Nanobody variants against a cyanobacterial DUF4258 protein

A helical histidine, with a proline beside it, is the landmark of this site on a DUF4258 domain-containing protein from Cyanophyceae. The binder is a nanobody, and both chains are numbered sequentially, not by an antibody scheme. Every structure and change in binding here is a prediction rather than a measurement.

Target: MNQQPDYQVEKTALIKELSLLGIKHTPEKIVRIARQPDGKIVFLEEGNTEAGLQHILENHFDQFTDVGIEPHQIPDAVIAAVTQGRIVGYQGRKKTRLIYEVSFNSKIHYIAVTISNNGYIVGANPRTSP

Starting nanobody: EVQLVESGGGLVQPGGSLTLSCAASGFTGPFLWMAWYRQAPGKKRELVAGIYLVGLAIYMDSVKGRFTISRDNAKNSVYLQMNSLRAEDTAVYYCATLSFDSGSYYSYGNPDLWGQGTLVTVSS

In silico complex, binder last:
Amino acid sequence: MNQQPDYQVEKTALIKELSLLGIKHTPEKIVRIARQPDGKIVFLEEGNTEAGLQHILENHFDQFTDVGIEPHQIPDAVIAAVTQGRIVGYQGRKKTRLIYEVSFNSKIHYIAVTISNNGYIVGANPRTSP
Amino acid sequence: EVQLVESGGGLVQPGGSLTLSCAASGFTGPFLWMAWYRQAPGKKRELVAGIYLVGLAIYMDSVKGRFTISRDNAKNSVYLQMNSLRAEDTAVYYCATLSFDSGSYYSYGNPDLWGQGTLVTVSS
């Protein structure tokens, strides 16, 4: 075990908070979880072919690689976008997929992310521009 | 203490096959990402194939159809079956992992544990 205790304590606390809030989740499948600046908890689960990490990888891993985000970095890039990024636009007419500008790998990236009302990260794709 | 031990490298003829194995000791799992990278002389290290805990495998284009990655989560092991080997596959192959609970913000999600490497030589 080589993770910092404070970091694991924060993850454990956020997962407990999801339970207390009645937010549907599968704790053992949460890959990443974090709090946005406005206090909302966002989380990325292993998912399936329709949503979550598996969905993102199946549809977009090569697009992420093309912009300098390696396949293994995708979970952390997505979390960085939605926690540290600045919203610079929207994808789609329903404005359900926000475009985040974020520094990752010492480069500026644009990552579009769909987050459900309860904080579940549904999908994400990189972009070359806002 | 967690260590990755690679095995299965060696000298093979073009068109031949090898199976690389990597086992983690001292870790009970799970690993989010287990992968094989390679480095040929004078080149930078590159991903060959990687596999997420959910079973999704990712391959570099030059090895698709020839290499197969698999993992055994009960043994914390990852395997690379290499078929139809070519001279350009000659490299040191490294096992690497990213723990499921790794949350190091300063690492950008890069693998946090690496093996020492195993040499694969394909004679031309």
């Amino acid at each position: 075990m080589n993770q910092q205790p404070d970091y694991q304590v924060e993850k454990t606390a956020l997962i407990k908070e999801l339970s207390l809030l009645g937010i549907k989740h599968t704790p053992e499948k949460i890959v990443r979880i974090a709090r946005q600046p406005d206090g909302k908890i966002v989380f990325l689960e292993e998912g399936n072919t329709e949503a979550g990490l598996q969905h993102i990888l199946e549809n977009h891993f090569d697009q992420f690689t093309d912009v300098g985000i390696e396949p293994h970095q995708i979970p952390d890039a997505v979390i960085a976008a939605v926690t540290q990024g600045r919203i610079v636009g929207y994808q789609g007419r329903k404005k359900t997929r926000l475009i985040y500008e974020v520094s990752f790998n010492s480069k500026i990236h644009y990552i579009a992310v769909t987050i459900s009302n309860n904080g579940y990260i549904v999908g994400a794709n990189p972009r070359t521009s806002p | 203490e967690v260590q990755l031990v690679e095995s299965g490298g060696g000298l093979v003829q073009p068109g031949g096959s090898l199976t690389l194995s990597c086992a983690a000791s001292g870790f009970t799992g799970p690993f989010l990402w287990m992968a094989w990278y390679r480095q040929a002389p004078g080149k930078k290290r590159e991903l060959v194939a990687g596999i997420y805990l959910v079973g999704l495998a990712i391959y570099m284009d030059s090895v698709k159809g020839r290499f197969t990655i698999s993992r055994d989560n009960a043994k914390n092991s990852v395997y690379l079956q290499m078929n139809s080997l070519r001279a350009e596959d000659t490299a040191v192959y490294y096992c690497a992992t990213l723990s499921f609970d790794s949350g190091s913000y300063y690492s950008y999600g890069n693998p946090d544990l690496w093996g020492q490497g195993t040499l694969v030589t394909v004679s031309s």

The histidine, target His72, is surrounded by binder Trp33, Tyr37, Asn110 and Pro111. CDR2 covers a hydrophobic patch of target Leu53, Leu57, Phe61 and Pro71, while Phe100 of CDR3 lies against target Ile30 and Val31. Each mutant is made from, and compared with, the baseline, the best design so far.

With W33K and Y52I, computed binding goes down sharply. Binder Trp33 rests on target His72, and binder Tyr52 sits in the hydrophobic patch, hydrogen-bonding to the target's Pro71 backbone. The mutant cannot be placed reliably, and losing either ring could be responsible.

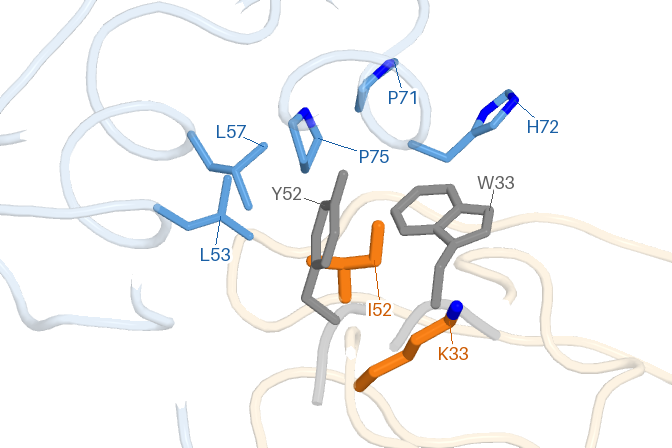
W33K and Y52I, old side chains gray and new ones orange, with target Leu53, Leu57, Pro71, His72 and Pro75 in blue. These views use one predicted model apiece and draw its polar contacts as dashes; the discussion ignores those that don't recur across predictions.

W33L alone is predicted to be severely damaging. No dependable complex emerges, which suggests that leucine, though hydrophobic, cannot replace the broad indole against target His72.

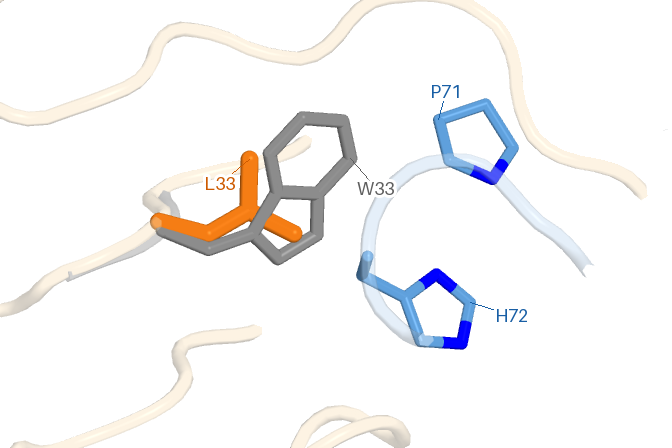
W33L laid onto the baseline pose, beside target Pro71 and His72.

Pairing W33N with F100Y sends computed binding far down. The indole goes again, and the binder ring lying along target Lys29 to Val31 acquires a hydroxyl. The binding geometry is uncertain, and since losing Trp33 may suffice, we learn little about position 100.

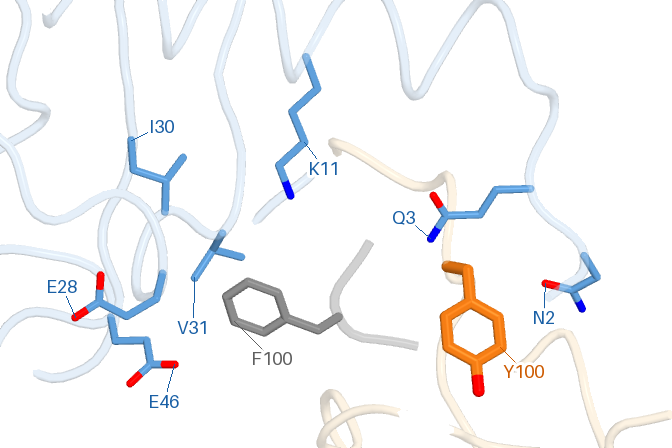
F100Y laid onto the baseline pose, near target Lys11, Ile30, Val31 and Glu46.

L98I with G109Y is predicted to be very damaging. Both original residues only graze target His72 and nearby residues. A tyrosine may not fit where glycine sits, but there is no trustworthy pose in which to check.

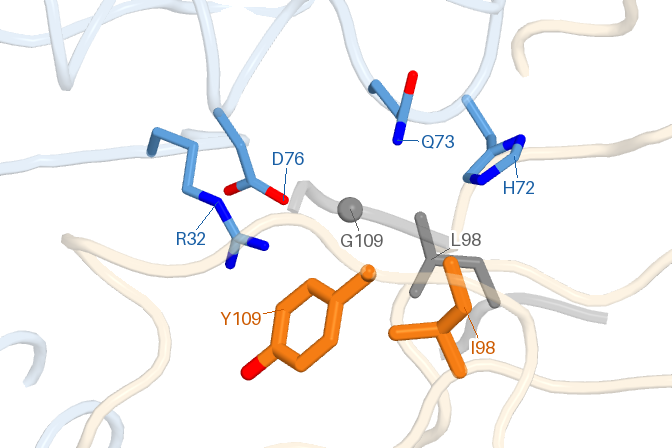
L98I and G109Y with target Arg32, His72, Gln73 and Asp76.

L53F with I58S leaves computed binding about level, and neither is kept. The phenylalanine meets target Glu46 as leucine does, while the serine retains target Phe61 but loses Pro71. Binder Trp33 picks up that proline, perhaps compensating.

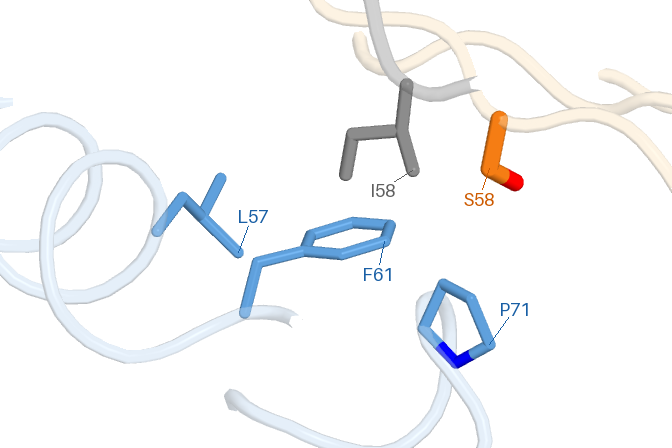
I58S beside target Leu57, Phe61 and Pro71.

With I58Y, computed binding goes up sharply, and this mutant becomes the baseline. Tyrosine touches the same target residues as isoleucine, Phe61 and Pro71, but a flat aromatic face probably suits those rings better. The binder's packing also spreads, with Trp33 reaching target Pro71, Leu56 target Phe61 and Leu98 target His72, although binder Tyr37 and Asn110 give up hydrogen bonds.

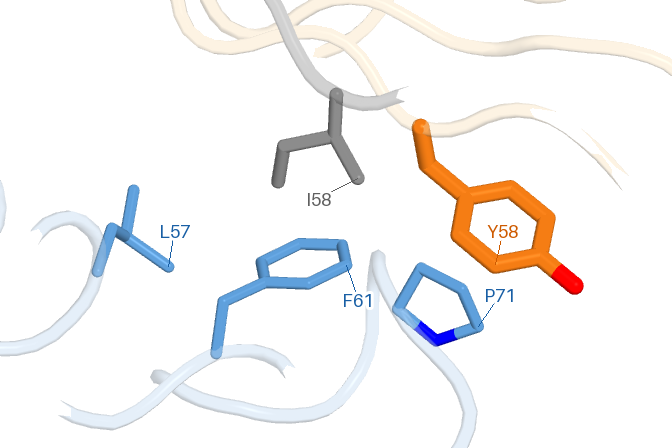
I58Y beside target Leu57, Phe61 and Pro71.

L98I by itself is predicted to be tolerated, without gain, so the baseline stands. Either isomer lies against target His72. This points to G109Y as the trouble in the earlier pair, though the baseline has since changed.

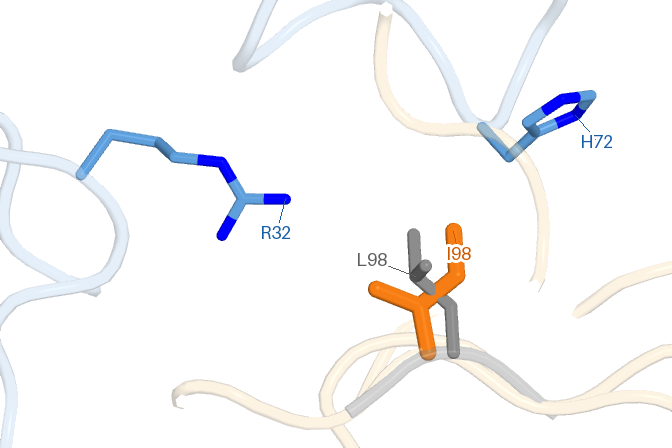
L98I with target Arg32 and His72.

Under L98K and S102G, computed binding goes down steeply. In the baseline, Leu98 contacts target His72 and the Ser102 backbone bonds to target Arg32, whereas the mutant has no reliable placement. A positive charge near that arginine, or a slacker CDR3, could be the cause.

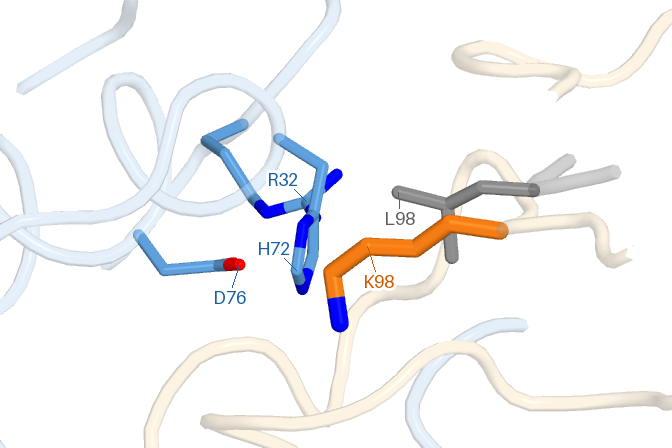
L98K with target Arg32, His72 and Asp76.

P30R with L56K is predicted to be strongly advantageous, and both are carried forward. Proline makes no lasting contact, but arginine reaches from CDR1 to form a salt bridge with target Glu46 and a hydrogen bond to the target's Glu28 backbone. Binder Lys56 keeps leucine's contacts with target Leu57 and Phe61, presumably through its aliphatic stem. The arginine's new bonds are a tempting explanation, but neither substitution is tested alone.

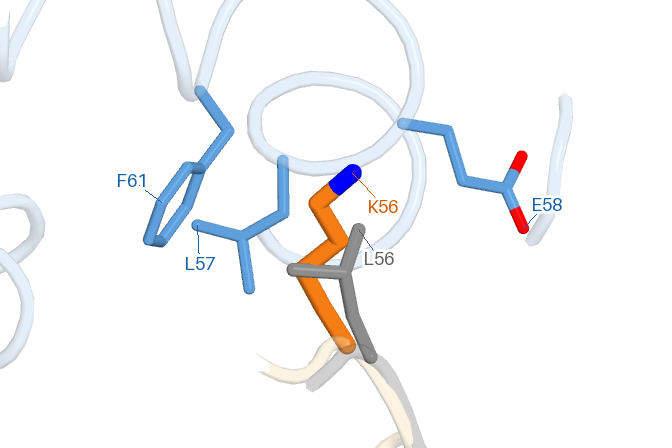
L56K beside target Leu57, Glu58 and Phe61.

Combining L53H and D101S takes computed binding down. Histidine, like leucine, only brushes target Glu46, while serine largely gives up the aspartate's contact with target Gln8. Binder Val54 and Phe100 also lose some packing, so the cost may be spread across the interface.

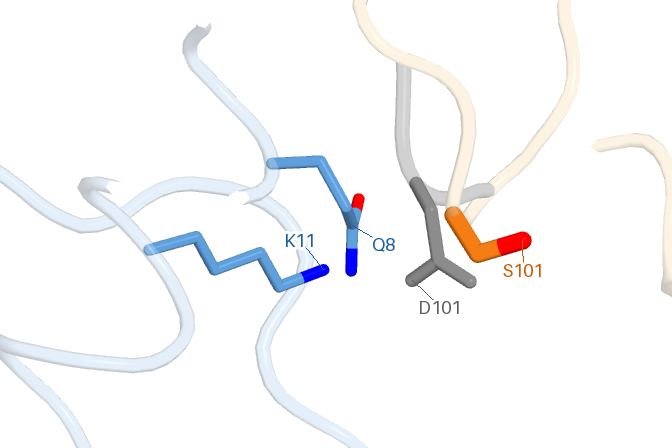
D101S with target Gln8 and Lys11.

Y108G is predicted to be tolerated, but brings no advance and is not retained. The tyrosine's contact with target Phe104 disappears, while binder Ser104 finds hydrogen bonds to target Arg32 and Asp76. CDR3 seems able to trade contacts here.

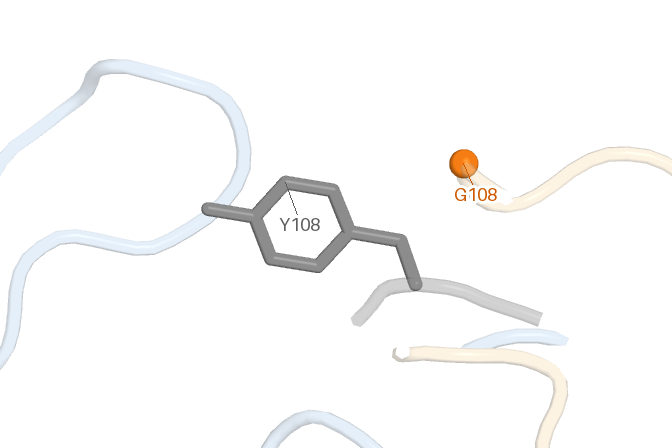
Y108G, with the baseline binder laid onto the mutant's pose.

G103Y with S104H makes little difference to computed binding, and the baseline holds. The small originals lie near target Tyr7, and neither replacement engages the target steadily. The extra bulk apparently goes unused.

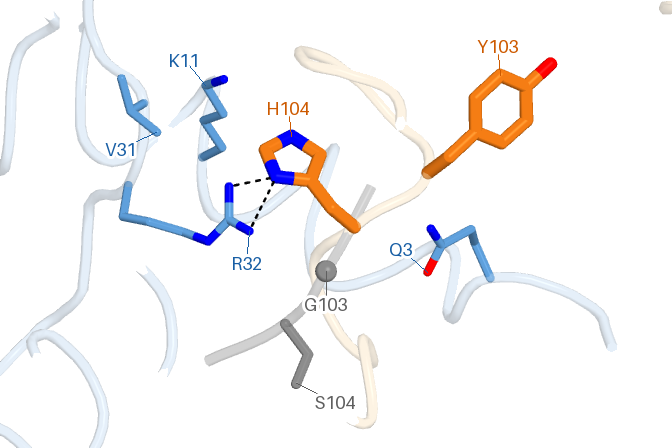
G103Y and S104H near target Gln3, Lys11, Val31 and Arg32, with the baseline binder laid onto the mutant's pose.

W33T is predicted to be damaging. Threonine still touches target His72 but does not span to Pro71 as tryptophan does, and binder Leu47 and Phe100 lose packing too. The penalty is milder than in earlier Trp33 mutants, possibly because this baseline has more support elsewhere.

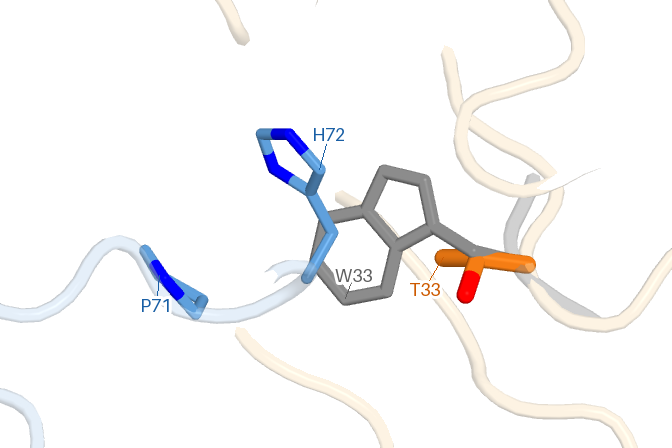
W33T beside target Pro71 and His72.

With S102T and Y105G, computed binding is essentially unchanged, and neither is adopted. The binder loses Ser102's backbone bond to target Arg32 and Tyr105's contacts with target Glu10 and Ala34. The contacts do not explain why this costs so little.

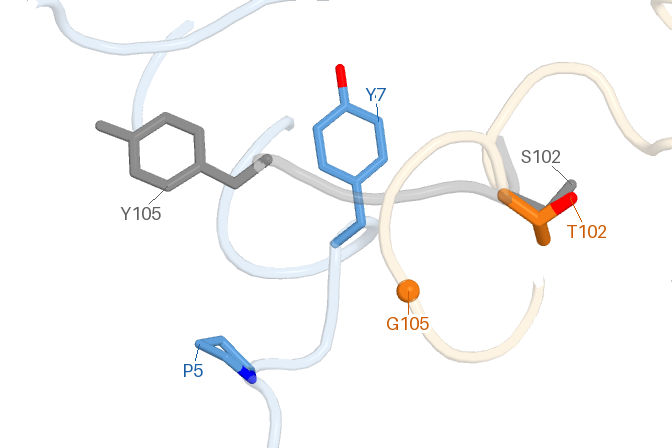
S102T and Y105G near target Pro5 and Tyr7, with the baseline binder laid onto the mutant's pose.

L53S moves computed binding up and joins the baseline. The binder's leucine merely skims target Glu46, whereas serine hydrogen-bonds to it. A small hydroxyl is plausibly a better partner for a carboxylate than leucine or the rings tried earlier.

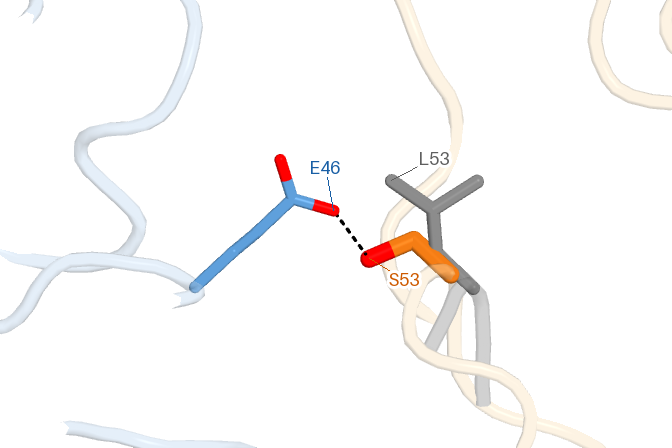
L53S beside target Glu46.

For L32Q, computed binding goes down. Glutamine keeps leucine's contact with target Val31 and adds a hydrogen bond to target Arg32, but the nanobody shifts. Binder Arg30 loses its bond to target Glu28, and binder Asn110 its bond to target His72, which probably outweighs the gain.

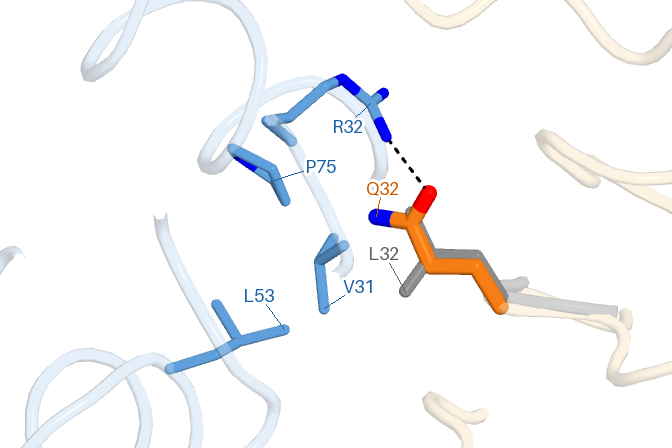
L32Q with target Val31, Arg32, Leu53 and Pro75.

V54E with D112G is predicted to be damaging. Valine sits against target Glu46 and Gln54, and glutamate keeps only Gln54, as might follow from repulsion between acids. Binder Asp112 has no stable contact, but an indirect effect through CDR3 cannot be excluded.

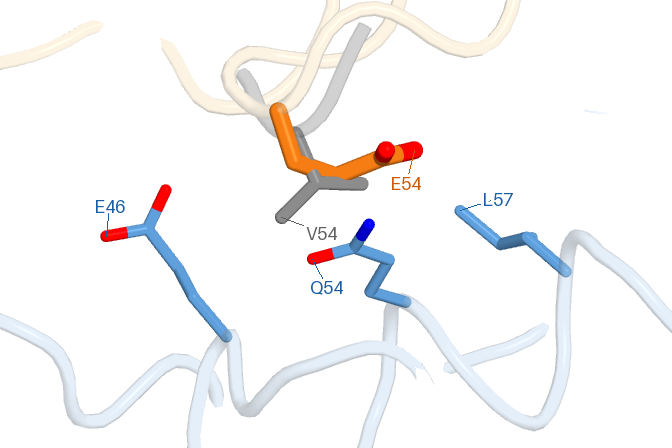
V54E with target Glu46, Gln54 and Leu57.

The best design in the series carries P30R, L53S, L56K and I58Y, and its computed binding is far above that of the start.

Final nanobody: EVQLVESGGGLVQPGGSLTLSCAASGFTGRFLWMAWYRQAPGKKRELVAGIYSVGKAYYMDSVKGRFTISRDNAKNSVYLQMNSLRAEDTAVYYCATLSFDSGSYYSYGNPDLWGQGTLVTVSS

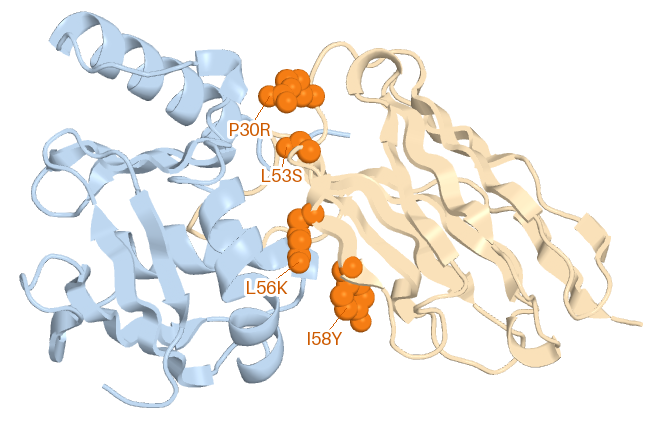
The final complex, target pale blue and binder pale orange, with side chains that differ from the start as orange spheres.

The predictions favor aromatic cover over target Phe61, Pro71 and His72, supplied by binder Trp33, Tyr52 and Tyr58. Single substitutions support positions 33 and 58, while the case for Tyr52, like that for Phe100 on target Ile30 and Val31, rests mainly on contacts. Around target Glu46 they favor hydrogen-bond donors and positive charge: serine at binder position 53 and probably arginine at 30, which is tested only alongside Lys56. Aliphatic side chains appear to suit binder positions 32, 54 and 98, whereas 102 to 105 and 108 are comparatively forgiving. The predictions argue against shrinking Trp33 or placing glutamine at 32 and, less certainly because these come in pairs, against an acid at 54, lysine at 98 or bulk at 109.